User: The target is a LuxR family transcriptional regulator from Geoalkalibter.

Target sequence: MKIKVLFADDHAVFHECVKALFSPEENIQVIATASDGRTAVRLARELKPDVIVMDLSMPVLNGIDATRQIIAENSAAKVLALSSHKDRKTILSALKAGARGYVVKDAAIAELLQAIEAVGSGRMYLSSHIIDQVIDSLLVGDEDPAREASPLDRLSAREREILQLLAEGRNAREVAKMLSVSPKTIESHRHNIMQKLGVESSSDLIRLAIREGLTTL

Starting minibinder: SNNDLEIFKKLIQFLSNLYKLRKKFGDEIDIELLEQAAKKTVQAIVEIDPELFEEQMKVFERMAEKASPKARKVIEEAIKKARETLRLVQQ

A model of the two together, with the target as the first chain:
Amino acid sequence: MKIKVLFADDHAVFHECVKALFSPEENIQVIATASDGRTAVRLARELKPDVIVMDLSMPVLNGIDATRQIIAENSAAKVLALSSHKDRKTILSALKAGARGYVVKDAAIAELLQAIEAVGSGRMYLSSHIIDQVIDSLLVGDEDPAREASPLDRLSAREREILQLLAEGRNAREVAKMLSVSPKTIESHRHNIMQKLGVESSSDLIRLAIREGLTTL
Amino acid sequence: SNNDLEIFKKLIQFLSNLYKLRKKFGDEIDIELLEQAAKKTVQAIVEIDPELFEEQMKVFERMAEKASPKARKVIEEAIKKARETLRLVQQ
């Protein structure tokens, strides 16, 4: 029986490459692709894939927050994080969100296939290099891995989702429409977000969101 | 139960105890041995290798025997979390 994979990445060319590279595989079937985190959450709910390969840097809802939502809705969901970077903060954040494995995007296709198979069988996947990054950060770093380092950790999941949409240039009316709430609710959330983060201007709020990796320009 | 989140929660608690051991009691322990034992423990959990795992638990136990009572308590908690992590991964 083939491992059913949902592949979530915001680069459409990469979707076609992945589909072509996995086409000859007897064990793996890409059953859907998603170009943003909200679509990934919806498709994970609807299609119940065996493995979700989740790019961490996506518009609308980033992959870390999408992972949290998917795991919260279905504790049996298996997420394999995919990232352009090897920084230990991102690795730990993905694992803390419930990812069962982590692969860097520049890894060989054979490693991605191995990781999908490991995670699909219920195992963790961390390469020795990723293990080294995690351990080195613990034994030489200044931060306890059990503590949240980002000021954005003070926000609720909804507040982070709203902040990401606002940081990506959407106004309160657009955000309200996307989330099926009133614009007044969005303005209330914006006020609470600014209060919790101690910021007094929208430009500072957006800069903070980008600096903390919630989204990119 | 939410097995994936519990696996990571226990793994992070293991690593957090090793962080505390280095930070507060680093002058009592062999840091290089701690690093190697930590890496091999995580490897054994990932690969589900009970022999490699138990080898590393013996290394931590030997460290605990030589440590002050406060440092020993931290090492023993780390051992507990590592064992809990492996048990969850095996389910």

Advisor: However plausible they seem, the structures and binding effects described here are computed, not measured.

User: What does D4Q do to the starting binder?

Advisor: Asp4, in the binder's first helix, forms a salt bridge with target Arg100. The replacement is predicted to improve binding, and this variant becomes the incumbent. Gln4 lies against the target's Gly98–Arg100 loop and hydrogen-bonds to the Ala99 backbone, which may outweigh the lost charge pair.

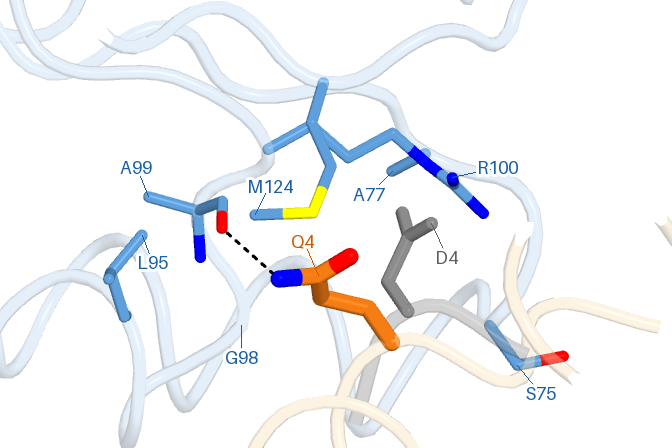
D4Q beside target Gly98, Ala99 and Arg100, with the old side chain gray, the new one orange and target residues blue. Throughout, dashed lines are the polar contacts of just the one model drawn; the description keeps to bonds found in a majority of the models.

User: What about adding Y19W?

Advisor: Binder Tyr19 lies along target Asp142–Pro145, hydrogen-bonding to the Asp142 backbone. Predicted binding is greatly improved, making D4Q/Y19W the incumbent. Trp19 still covers that loop, also reaches target Leu138, and bonds instead to the Gly141 and Glu143 backbones. The larger ring probably fits better where helix meets loop.

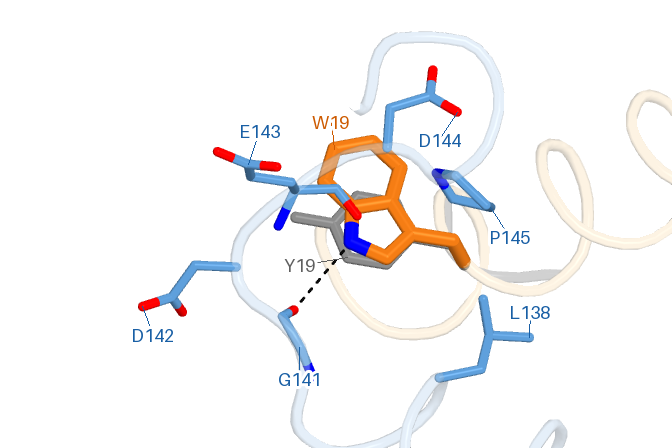
Y19W with target Leu138 and Gly141–Pro145.

User: And E35R, in the second helix?

Advisor: Binder Glu35 touches target Leu139, near the like-charged Asp136. Arginine is predicted to impair binding severely. It keeps the Leu139 contact and pairs with Asp136, but binder Trp19 and Lys23 lose their bonds to target Glu143 and Asp142, respectively. Those losses may outweigh the local gain.

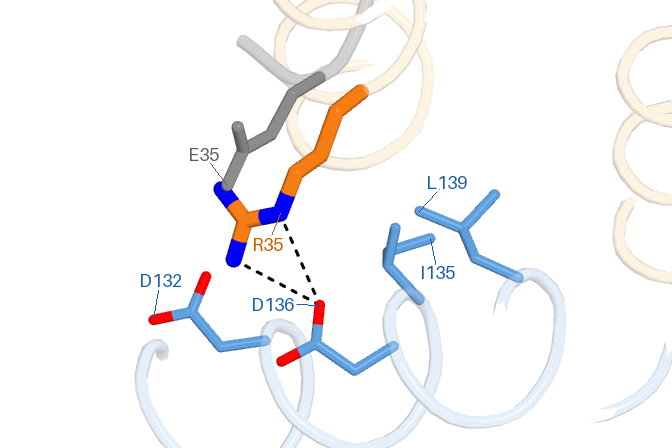
E35R near target Asp136 and Leu139.

User: How does R22K fare?

Advisor: Binder Arg22 contacts target Leu139 and Val140 and hydrogen-bonds to the Leu139 and Gly141 backbones. Predicted binding is sharply reduced. Lys22 keeps only the Leu139 interactions, suggesting that arginine's broad guanidinium group matters beyond its charge.

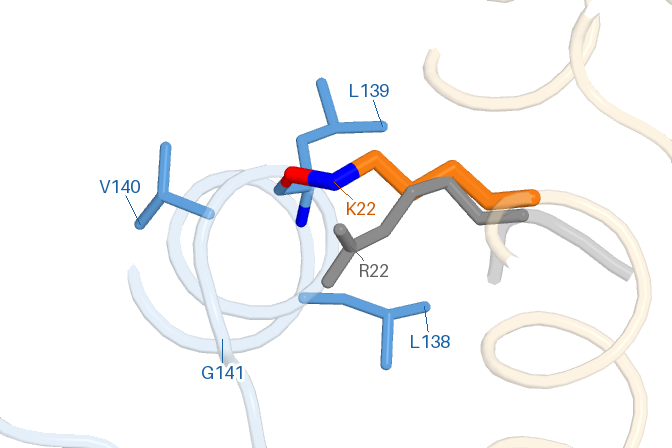
R22K beside target Leu139, Val140 and Gly141.

User: What happens with I12M/V42S/V46E?

Advisor: Binder Ile12 touches target Pro145, Val42 meets target Ile131, and Val46 covers target Met124–Leu126. Together the replacements are predicted to impair binding greatly, and no reliable bound arrangement emerges. Polar side chains facing a hydrophobic patch are a plausible cause, though none is tested alone.

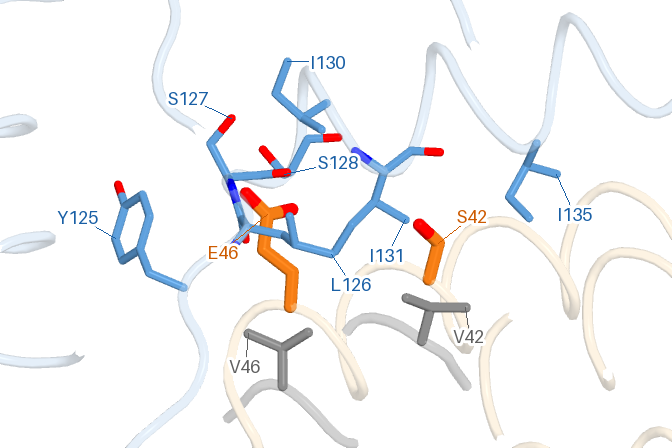
V42S and V46E overlaid on the incumbent's pose, near target Tyr125, Leu126 and Ile131.

User: And L18I?

Advisor: Binder Leu18 only grazes target Leu138. Predicted binding is essentially unchanged, so the incumbent stays. Ile18 brushes target Leu139 instead, and such marginal contact probably accommodates either shape.

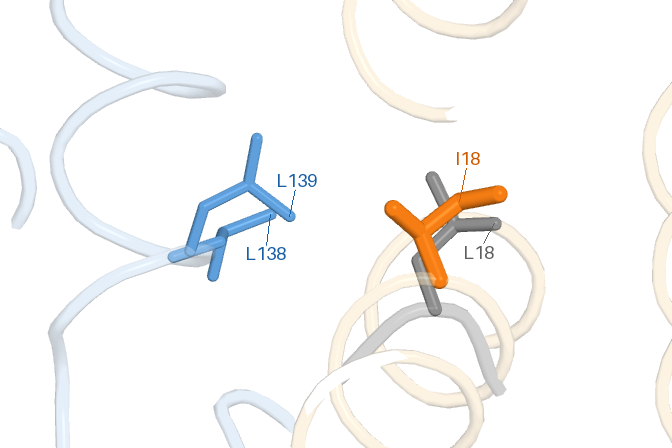
L18I beside target Leu138 and Leu139.

User: What does F8L/L11A/V46A do?

Advisor: Binder Phe8 rests on target Leu92, Leu95 and Lys96, and Val46 on target Met124–Leu126, while binder Leu11 has no persistent target partner. Predicted binding is greatly reduced, and the binder's placement becomes uncertain. Shrinking these side chains together may leave gaps at the interface or within the binder.

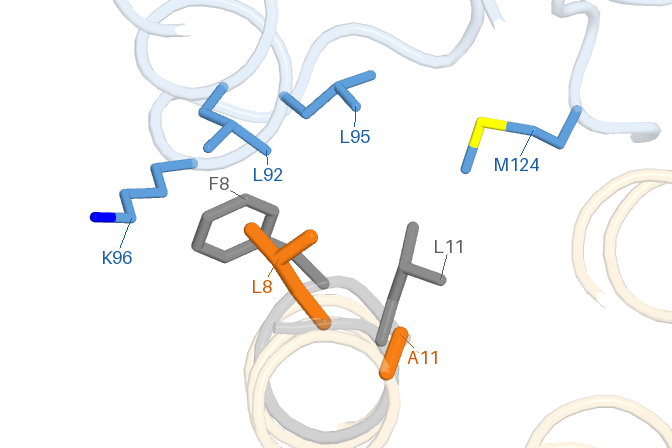
F8L and L11A with target Leu92, Leu95, Lys96 and Met124.

User: How about Q4Y/L5R/F8N?

Advisor: Binder Gln4 holds the target's Gly98–Arg100 loop, Leu5 skims target Lys96, and Phe8 covers the helix around target Leu95. Predicted binding is about the same, and the variant is not kept. Tyr4 meets target Ala76–Lys78 and Arg100, Arg5 meets target Ile71 and Ala97, and Asn8 hydrogen-bonds to the target backbone at Leu95 and Ala99. These contacts may offset the lost Phe8 packing and Gln4 bond.

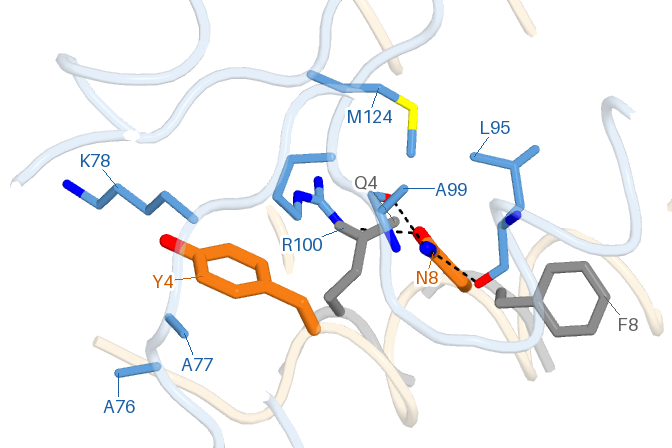
Q4Y and F8N with target Ala76–Lys78, Leu95, Ala99 and Arg100.

User: And N2H/E35R/K70E?

Advisor: Binder Asn2 grazes target Ser75, Glu35 touches target Leu139, and binder Lys70 makes no lasting target contact. The set is predicted to impair binding strongly. Arg35 pairs with target Asp136, while neither His2 nor Glu70 engages the target. The binder shifts, and Phe8 and Ile12 lose packing, which may explain the cost.

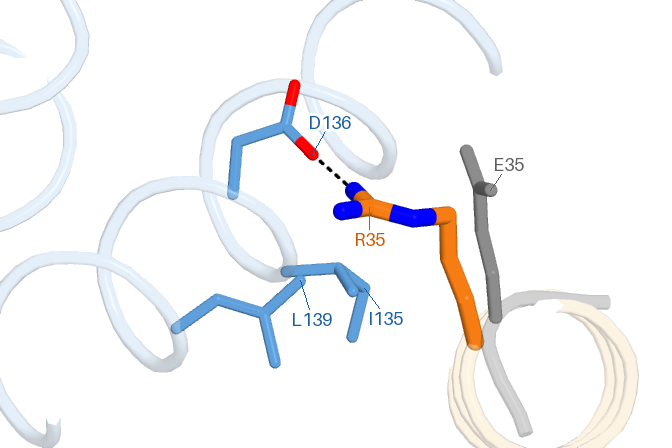
E35R with target Ile135, Asp136 and Leu139.

User: What about L15M?

Advisor: Binder Leu15 sits against target Leu138. With methionine, predicted binding is much reduced. Met15 keeps that contact and adds target Ile135, so the contacts do not explain the result.

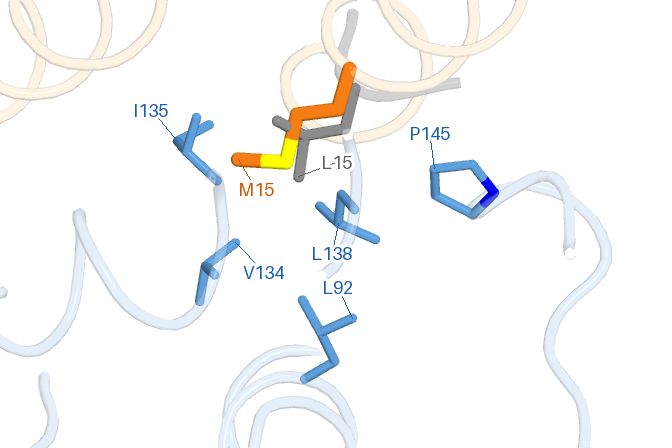
L15M near target Val134, Ile135 and Leu138.

User: And V42L?

Advisor: Binder Val42 rests on target Ile131. Leucine is predicted to impair binding substantially. It also reaches target Ile135, but binder Ile12, Trp19 and Val46 all lose interactions. The extra bulk may push the surfaces out of register.

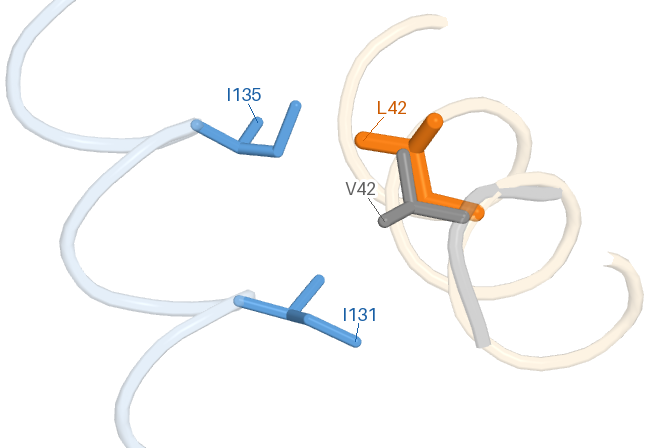
V42L against target Ile131 and Ile135.

User: What comes of Q4Y/R22L/Q43V?

Advisor: Binder Gln4 bonds to the target backbone at Ala99, Arg22 does so at Leu139 and Gly141, and Gln43 lightly touches target Ile131. Predicted binding is greatly reduced, with no dependable model of the complex. Leucine cannot supply arginine's hydrogen bonds, a likely factor given R22K, though the other replacements may contribute.

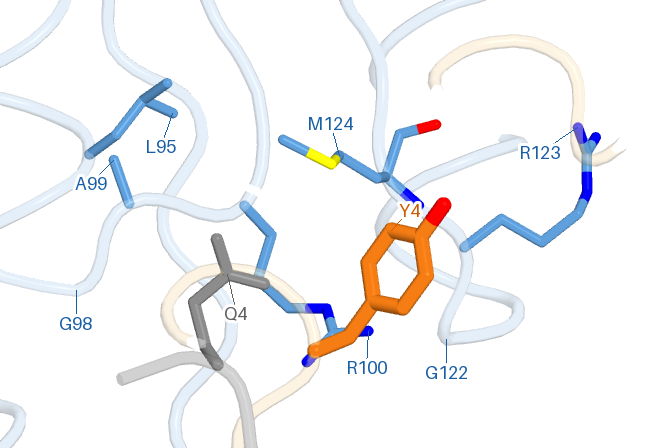
Q4Y overlaid on the incumbent's pose, near target Gly98–Arg100 and Met124.

User: How does F8D compare?

Advisor: Binder Phe8 spans target Leu92, Leu95 and Lys96. Aspartate is predicted to impair binding. Of those partners it keeps only Leu95. It probably pays to bury a charge and, unlike asparagine, cannot donate side-chain hydrogen bonds to backbone carbonyls.

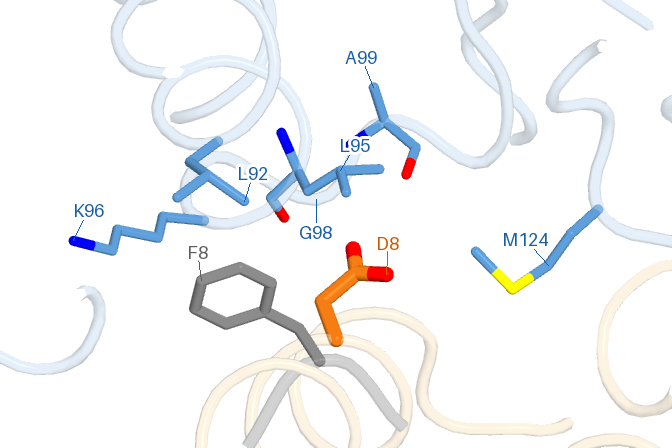
F8D beside target Leu92, Leu95 and Lys96.

User: And K39E?

Advisor: Binder Lys39 lies against target Ile135 and forms salt bridges with Asp132 and Asp136. Predicted binding is severely reduced, and the binder cannot be placed reliably. Reversing the charge presumably turns attraction to this acidic patch into repulsion.

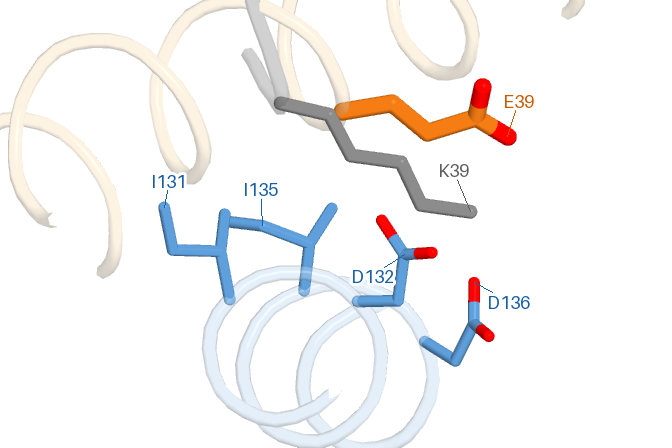
K39E overlaid on the incumbent's pose, facing target Asp132, Ile135 and Asp136.

User: What does I7V do?

Advisor: Binder Ile7 makes only glancing contact with target Met124. Valine is predicted to impair binding heavily, leaving no well-defined complex. So light a contact does not account for so large an effect.

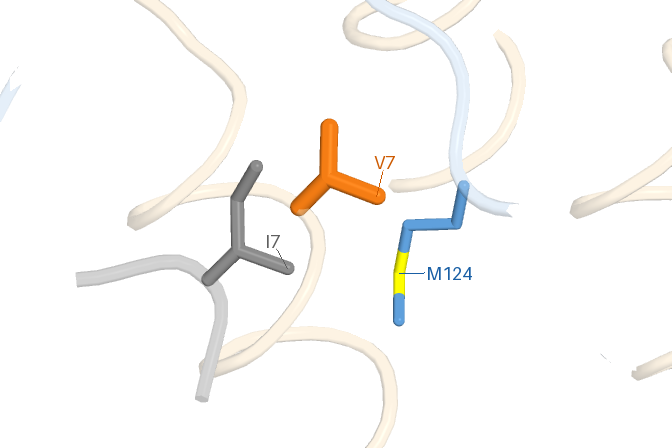
I7V next to target Met124.

User: How about Q4A/L5T/Q43I?

Advisor: Binder Gln4 engages target Gly98–Arg100, while Leu5 and Gln43 skim target Lys96 and Ile131, respectively. Predicted binding is greatly reduced. Ala4 retains only target Gly98, Thr5 makes faint contacts, and Ile43 settles on target Ile131. Losing the Gln4 hydrogen bond, along with the salt bridge from binder Lys39 to target Asp136, may be responsible.

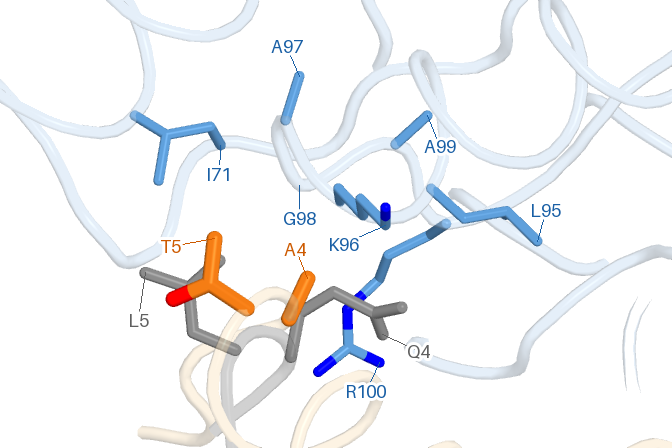
Q4A and L5T with target Ile71 and Lys96–Arg100.

User: And F8N/L18I/E35R?

Advisor: Binder Phe8 covers target Leu92, Leu95 and Lys96, Leu18 grazes target Leu138, and Glu35 touches target Leu139 near Asp136. This combination is predicted to improve binding and becomes the incumbent. Asn8 hydrogen-bonds to the target backbone at Leu95 and Ala99, Ile18 rests on target Leu138, and Arg35 forms a salt bridge with target Asp136.

Binder Trp19 and Lys23 keep the loop bonds they lose with E35R alone, which may let the new charge pair pay off. No single replacement can take the credit: individually, L18I is predicted to be neutral and E35R very harmful, and F8N appears only in combinations.

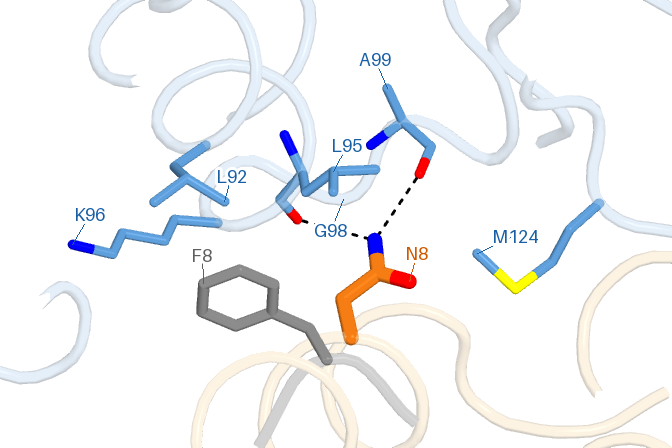
F8N with target Leu92, Leu95, Lys96 and Ala99.

User: Which design ranks highest overall?

Advisor: It is D4Q/F8N/L18I/Y19W/E35R, whose predicted binding is greatly improved over the start and whose interface is modelled with confidence.

Its sequence: SNNQLEINKKLIQFLSNIWKLRKKFGDEIDIELLRQAAKKTVQAIVEIDPELFEEQMKVFERMAEKASPKARKVIEEAIKKARETLRLVQQ

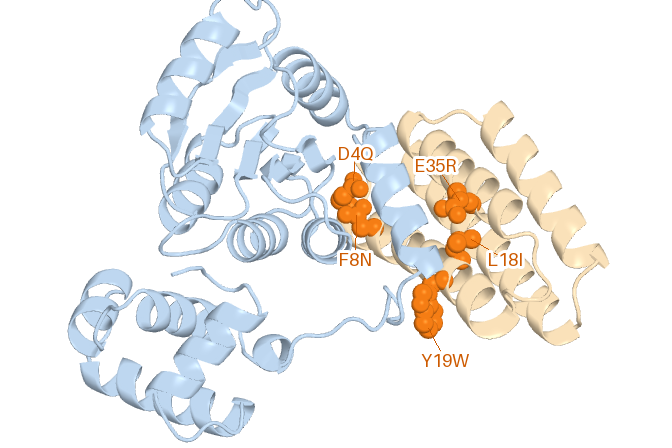
The whole final complex, with the target pale blue, the binder pale orange and side chains that differ from the start as orange spheres.

User: What does this target want from a binder?

Advisor: The predictions favor first-helix side chains that hydrogen-bond to the target's backbone. Binder Trp19 and Arg22 do this along target Leu138–Glu143, with the large ring adding packing. Near target Leu95–Arg100, they favor glutamine at binder position 4, and either phenylalanine for packing or, in suitable combinations, asparagine for backbone bonds at position 8.

On the second helix, they favor a positive Lys39 facing target Asp132 and Asp136, and compact hydrophobic Val42 and Val46 against target Ile131, Met124 and Leu126. Binder Ile7 and Leu15 are worth keeping too, though contacts do not show why.

They argue against acidic residues at binder positions 8 and 39, a shorter side chain at 22, extra bulk at 42, and making the hydrophobic face broadly smaller or more polar. Arg35 is favored only alongside Asn8 and Ile18, so a new salt bridge is best judged by what happens to the rest of the interface.